# Mutations at the interface of a minibinder with a DUF1311 protein

A tyrosine on the target, a DUF1311 domain-containing protein from a Betaproteobacteria bacterium, lay within reach of both helices of the starting 64-residue minibinder. Aromatic, aliphatic and charged side chains made up much of the surrounding site.

Target sequence: MITTRCWTARLMRALWPLALLGSTAVSANPPRPFIAQTVEQRERFCIEEQRFSEPWIHWASANRALCASQSQSAAEITACLQTVRQQLDALHLEHRAIYLSQMRSLQPDHPVMQGILNRLHGHKQVASLALEADLKPAELAALSRENCLRQR

Starting binder sequence: MDRKEYIEILIEFLVFGKKMVVEEMEQYKKENGSSDDDEKENEKILDAFDDIIEYLSEKKDKLS

Backbone model:
Amino acid sequence: MITTRCWTARLMRALWPLALLGSTAVSANPPRPFIAQTVEQRERFCIEEQRFSEPWIHWASANRALCASQSQSAAEITACLQTVRQQLDALHLEHRAIYLSQMRSLQPDHPVMQGILNRLHGHKQVASLALEADLKPAELAALSRENCLRQR
Amino acid sequence: MDRKEYIEILIEFLVFGKKMVVEEMEQYKKENGSSDDDEKENEKILDAFDDIIEYLSEKKDKLS
Repeated sequence: MITTRCWTARLMRALWPLALLGSTAVSANPPRPFIAQTVEQRERFCIEEQRFSEPWIHWASANRALCASQSQSAAEITACLQTVRQQLDALHLEHRAIYLSQMRSLQPDHPVMQGILNRLHGHKQVASLALEADLKPAELAALSRENCLRQR
Repeated sequence: MDRKEYIEILIEFLVFGKKMVVEEMEQYKKENGSSDDDEKENEKILDAFDDIIEYLSEKKDKLS
């Protein structure tokens, strides 16, 4: 019988509304409710998470603009964006592999490992949206922060 | 985004993640106390963060 500490499962739920949460398979529920977090703690967390997403948003938005400026047809834009997406996917897979191999004291199903992988996946999803959406980086950042603040 | 900048972002992401985990560990301990098993589990988690932060820092330093 294996028991996982419930505070780590709670931490993973708090981190990520935009990605599929992987921590819920561990049924060790914490004694204190998740809603004990204050509005101020939630705001601080969302500001910091957004700060780590902003370089990805700017990178994706810059590449989307570059594809549009260098291409003379819809087909060329599509091919350009596919190349950028392939680079994003490769970086995501490389980083995921690094986490799984270098966090040696944690098994892949450990709640903290899953929480970090879910955060990484969420950052990739924000970048993917920035490649596809006709939104300015500031608009993407604001949307992501609003979604984060809505999370309990 | 160049490779060095990408690795720097990953390091900052992990440092922030470690800080959040430490804050949760401290709050849990304040509210519930801490057993020897809890402290061993906490050490294992913090070691994992330190391992990958060190690995990425070394990888960053080797980039030209």

Each step mutated the baseline, meaning the best design up to that point. All structures and effects described here were predicted by a structural model and, though plausible, have not been verified by experiment.

## Step 1: A48Q, D51N and K59R

With A48Q, D51N and K59R in helix 2, predicted binding was weaker. Binder Q48 gained hydrogen bonds to target S105 and the R104 backbone, and R59 paired with target E94. However, neutral N51 lost the salt bridge to target R104, and binder K44 lost its backbone hydrogen bond to target S105. The losses apparently outweighed the gains.

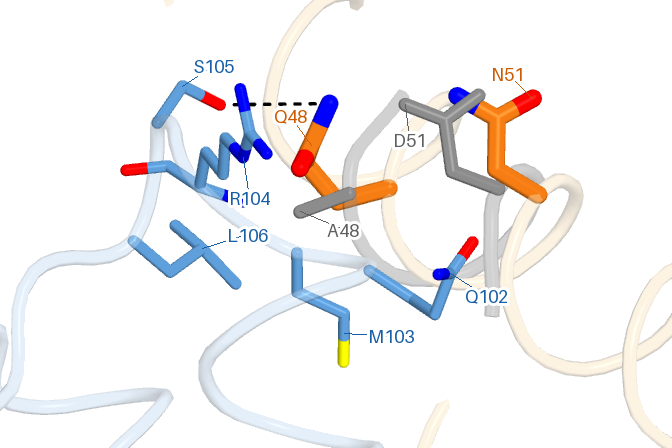
A48Q and D51N beside target Q102 to L106, with old side chains gray, new ones orange and target residues blue. The close-ups each come from a single predicted structure, whose polar contacts are dashed; only those that persist from model to model count as bonds in the text.

## Step 2: Y6F

Y6F, in helix 1, was computed to be favorable and entered the baseline. The ring still rested against target W56 and H95, although contact with target L91 lapsed. Removing the hydroxyl may have lowered the cost of burial in this largely nonpolar patch.

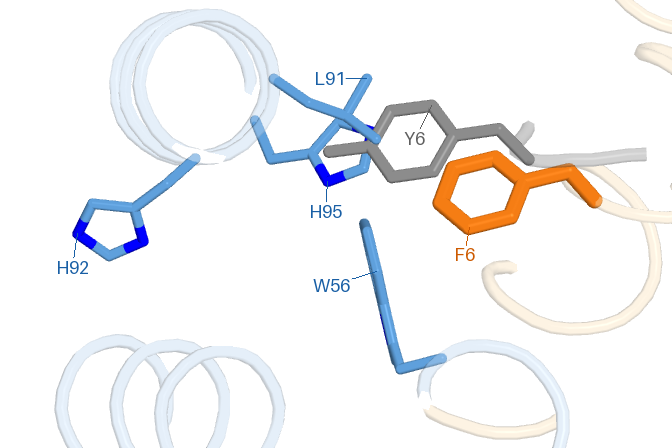
Y6F with target W56, L91, H92 and H95.

## Step 3: L10E and E41D

Together, L10E in helix 1 and E41D in helix 2 were predicted to improve binding, and both were kept. Where leucine had only grazed the surface, E10 hydrogen-bonded to target Y99. The shorter D41 retained a hydrogen bond to target H110 and added a salt bridge to target R32. Either mutation could have supplied the benefit.

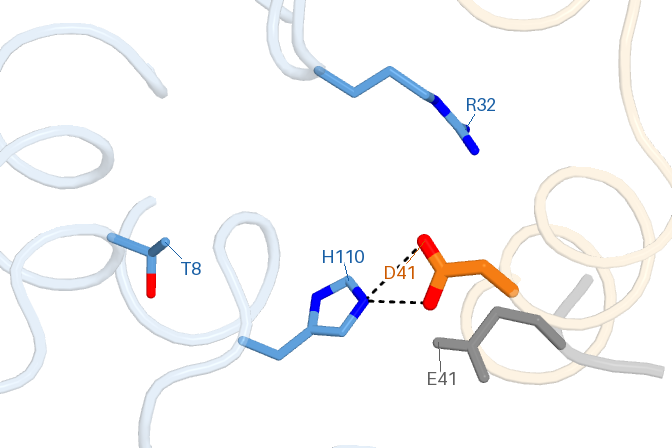
E41D near target R32 and H110.

## Step 4: E12D and A48V

Predicted binding was much weaker after E12D in helix 1 and A48V in helix 2. D12 lost the salt bridge to target R51, probably for lack of reach. V48 still touched target M103 and L106, but the binder shifted, and its residues 44 and 48 lost their backbone hydrogen bonds with target S105.

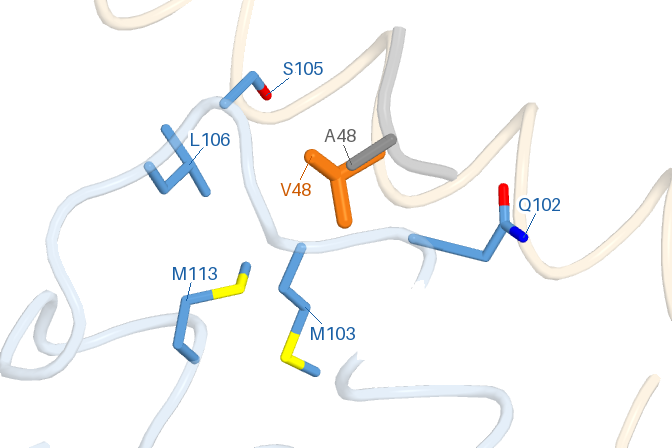
A48V beside target M103, S105 and L106.

## Step 5: I45Y

I45Y, in helix 2, was computed to be highly unfavorable. Isoleucine had nestled against target H110 and V112, whereas the tyrosine variant could not be placed reliably on the target. The ring may have been too large, but no dependable contacts were available to support this.

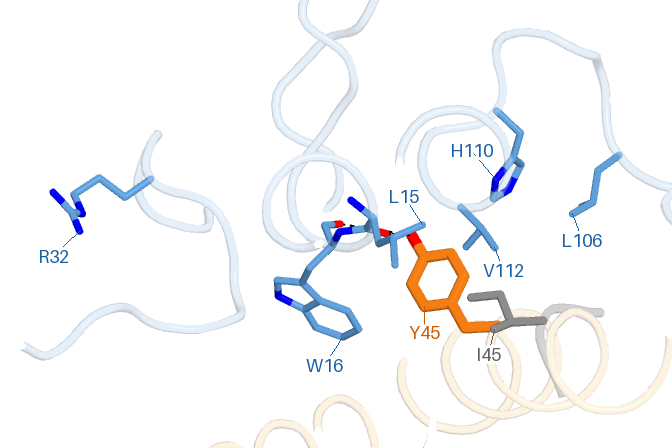
I45Y with target R32, L106, H110 and V112.

## Step 6: E24I, E31A and I45L

Combining E24I and E31A in helix 1 with I45L was predicted to impair binding. I24 gained nonpolar contact with target P33 and I35, while binder residue 31 had no steady partner before or after. L45 exchanged target H110 for L106, and the hydrogen bonds from binder D41 and A48 to the target disappeared, plausibly cancelling any gain.

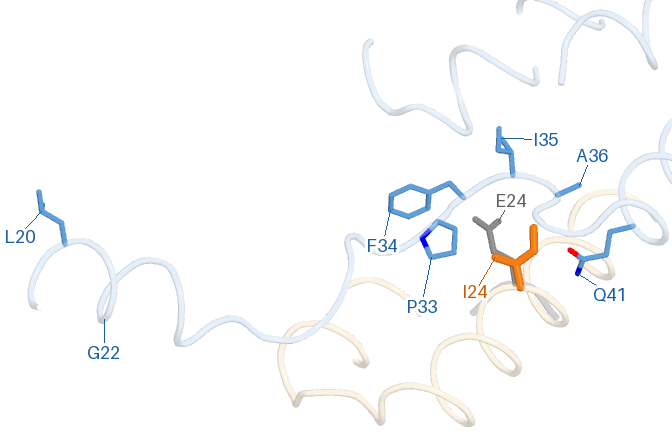
E24I near target P33, F34 and I35.

## Step 7: K44E and A48K

The helix 2 pair K44E and A48K made predicted binding far weaker. E44 lost the backbone hydrogen bond to target S105. K48 hydrogen-bonded to that serine but gave up alanine's packing against target M103 and L106, hydrophobic partners that probably suited a charged residue poorly.

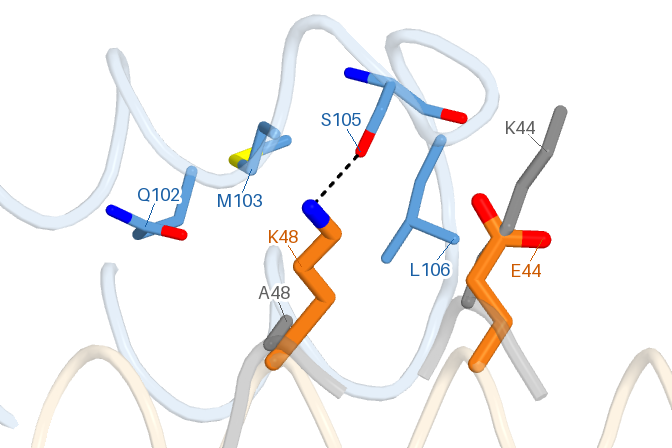
K44E and A48K beside target M103, S105 and L106.

## Step 8: I45G

I45G was predicted to impair binding severely. Without a side chain, this helix 2 position scarcely reached target H110 and V112, and the binder moved on the surface. Lost packing and glycine's low helix propensity were both likely contributors.

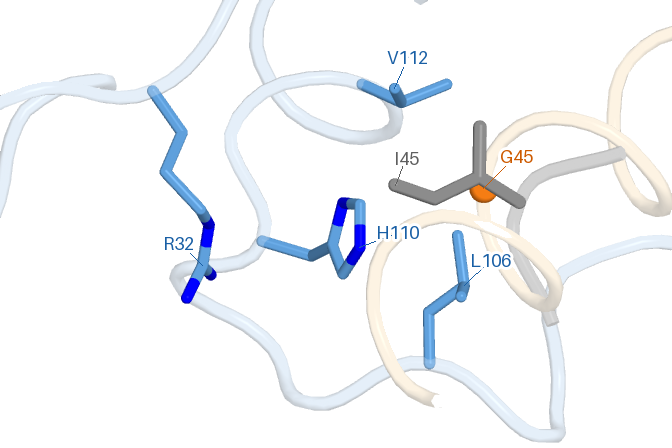
I45G with target R32, L106, H110 and V112.

## Step 9: D41M

The computed effect of D41M, in helix 2, was unfavorable. Methionine still lay against target H110 but preserved neither the hydrogen bond to it nor the salt bridge to target R32, and the binder shifted. This single mutation suggested that the carboxylate's polar interactions mattered beyond simple contact.

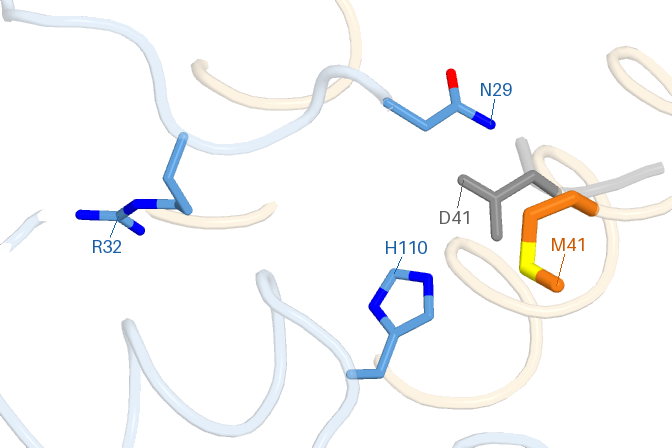
D41M near target N29, R32 and H110.

## Step 10: I45L

On its own, I45L gave much weaker predicted binding. As in step 6, leucine traded target H110 for L106, and binder D41 and A48 lost their hydrogen bonds to the target. The binder also changed position. Because leucine and isoleucine are isomers, the result pointed to a requirement for shape as well as hydrophobicity.

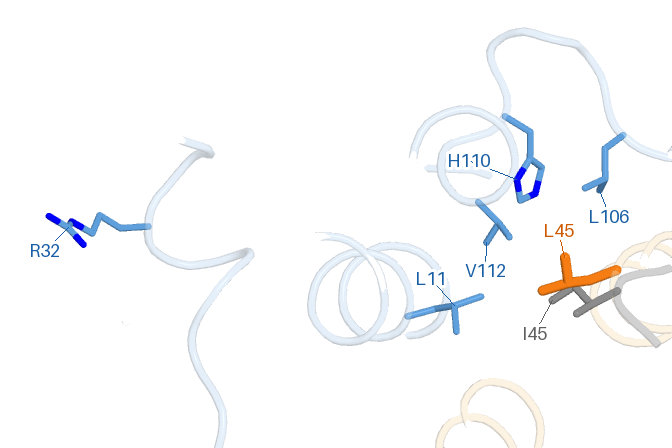
I45L among target L106, H110 and V112.

## Step 11: M20F

Predicted binding was stronger with M20F in helix 1, and the mutation was carried forward. Methionine had contacted target F45, whereas phenylalanine also reached target I35, A36 and Q41. Binder F13 and F16 additionally met target E49. The broad, rigid ring probably covered this surface more completely.

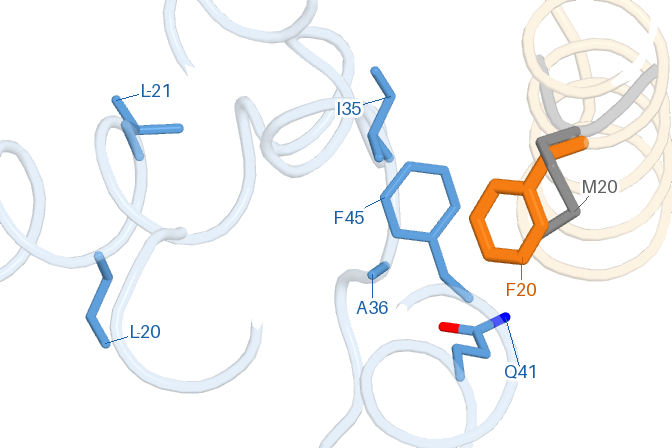
M20F with target I35, A36, Q41 and F45.

## Step 12: F6L and E10D

F6L and E10D, both in helix 1, were computed to be strongly unfavorable. F6 had spanned target P55, W56, L91 and H95, of which leucine retained only W56. D10 kept the hydrogen bond to target Y99 but lost the one to target H95. Both smaller side chains thus withdrew from the same histidine, although their costs could not be separated.

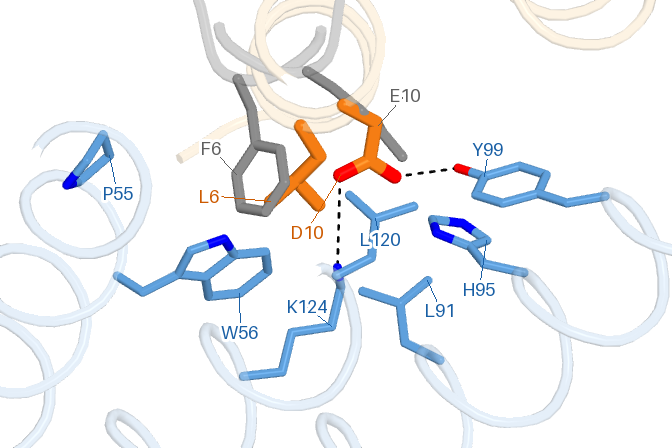
F6L and E10D beside target P55, W56, L91, H95 and Y99.

## Step 13: N32S, I45L and D47L

N32S in helix 1, with I45L and D47L in helix 2, was predicted to impair binding greatly. S32 lost contact with target P30, and L47 found no steady partner. This time L45 kept target H110 and V112 and added M113, but binder E10 and L14 no longer packed against target Y99. Leucine remained a suspect, though its own contacts did not explain the outcome.

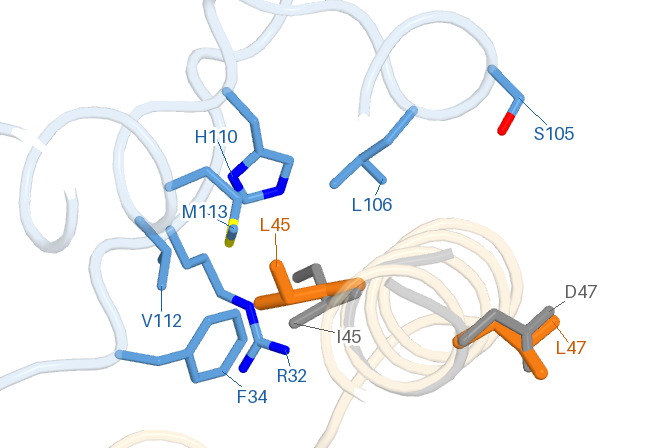
I45L and D47L with target S105, H110, V112 and M113.

## Step 14: D38E and I45T

With D38E and I45T in helix 2, predicted binding was far weaker. E38 kept aspartate's charge yet lost its salt bridge to target R32 and its hydrogen bond to target N29. Threonine, branched like isoleucine but smaller and polar, touched only target V112. Either loss could have been responsible.

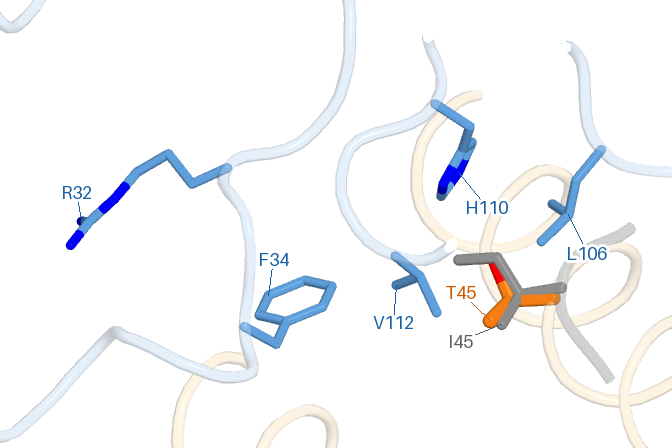
I45T near target L106, H110 and V112.

## Step 15: I9S, E10W and K44M

The combination of I9S and E10W in helix 1 with K44M in helix 2 was computed to be favorable and became the baseline. W10 lay across target H95, I98 and Y99 and still hydrogen-bonded to Y99. S9 largely withdrew from target F52 and P55, while M44 preserved lysine's contacts with target S105. The larger indole surface was a plausible source of the gain, but it was never tested alone.

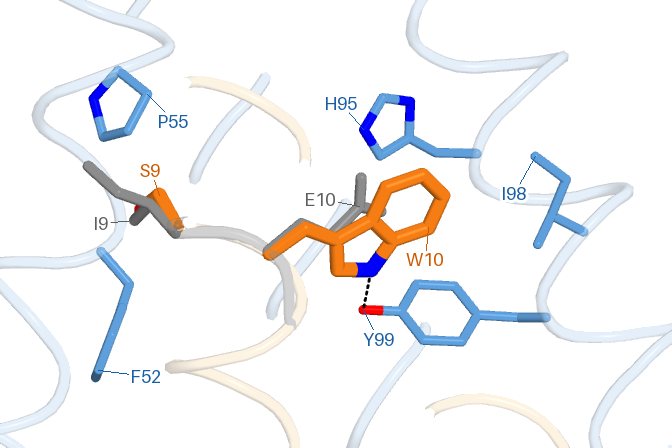
I9S and E10W with target F52, P55, H95, I98 and Y99.

## Step 16: E24Q

E24Q, in helix 1, left predicted binding essentially unchanged and was not adopted. Contact with target I35 gave way to a hydrogen bond with target Q37, apparently an even exchange.

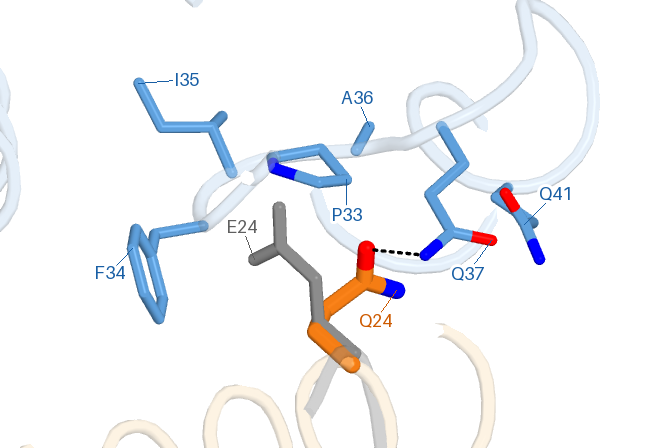
E24Q beside target I35, A36 and Q37.

## Step 17: F13I, F49L and D51N

F13I in helix 1, together with F49L and D51N in helix 2, was predicted to impair binding sharply. I13 left target E49 for contacts with target R119 and H123, and L49 lost target M103 and V112. N51 formed hydrogen bonds in place of the salt bridge to target R104, while binder W10 lost its hydrogen bond to target Y99. Reduced aromatic packing and lost charge pairing may both have contributed.

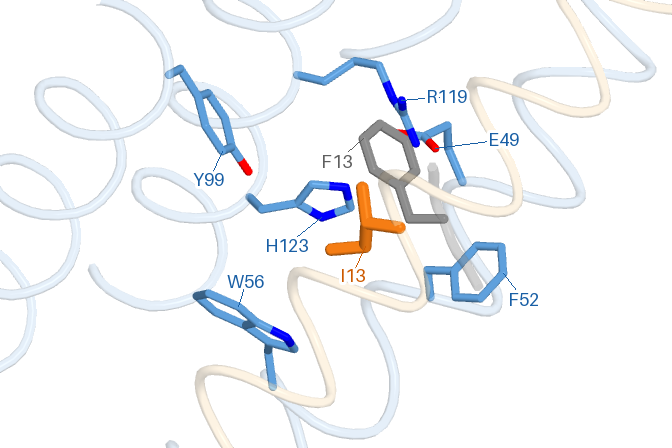
F13I with target E49, F52, R119 and H123.

## Step 18: E12Y

E12Y, in helix 1, was computed to be very unfavorable. Tyrosine stayed against target F52 and hydrogen-bonded to target E48, but the salt bridge to target R51 was gone. The binder shifted, and its W10 parted from target Y99. As in step 4, losing this salt bridge accompanied displacement, suggesting that glutamate helped to position the helix.

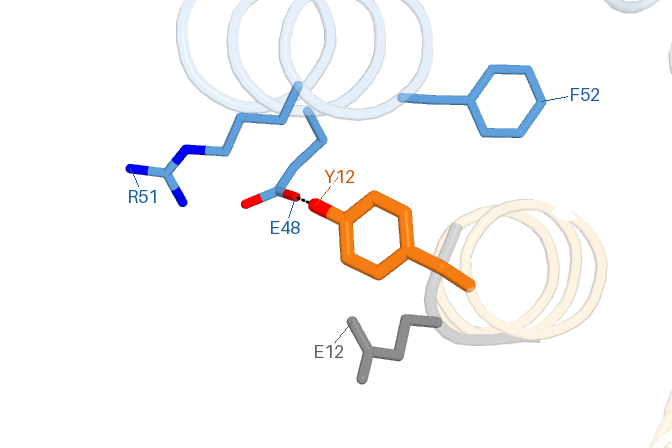
E12Y beside target E48, R51 and F52.

## The final design

The best design was the baseline established in step 15. It carried Y6F, I9S, L10W (by way of glutamate), M20F, E41D and K44M. Its predicted binding was far stronger than that of the starting design, and its interface was modelled with confidence.

Final binder sequence: MDRKEFIESWIEFLVFGKKFVVEEMEQYKKENGSSDDDEKDNEMILDAFDDIIEYLSEKKDKLS

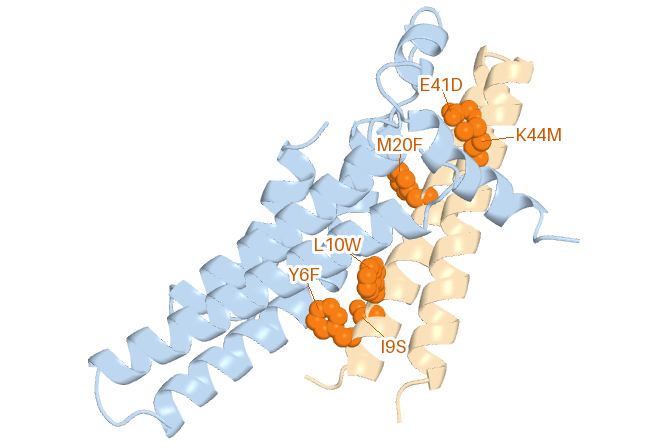
The final complex, with the target pale blue, the binder pale orange and side chains that differ from the start as orange spheres.

## What the predictions favored

Along binder helix 1, the predictions favored broad aromatic side chains: F6 against target W56 and H95, F20 against target I35 and F45, and, within a combined change, W10 against target Y99. On helix 2, they favored isoleucine at position 45, against target H110 and V112. Every design with tyrosine, glycine, leucine or threonine there had weaker predicted binding. Binder A48, F49 and I52 covered the hydrophobic surface around target M103, although none was tested in isolation.

Acidic binder residues complemented the target's arginines, with E12 meeting target R51, D38 and D41 meeting target R32, and D51 meeting target R104. Single mutations supported the pairings of E12 and D41, while evidence for the others came from combinations. Overall, the predictions favored keeping these acids at lengths that formed salt bridges, and avoiding smaller replacements for the interface aromatics, larger residues at binder position 48, and even conservative substitution of I45.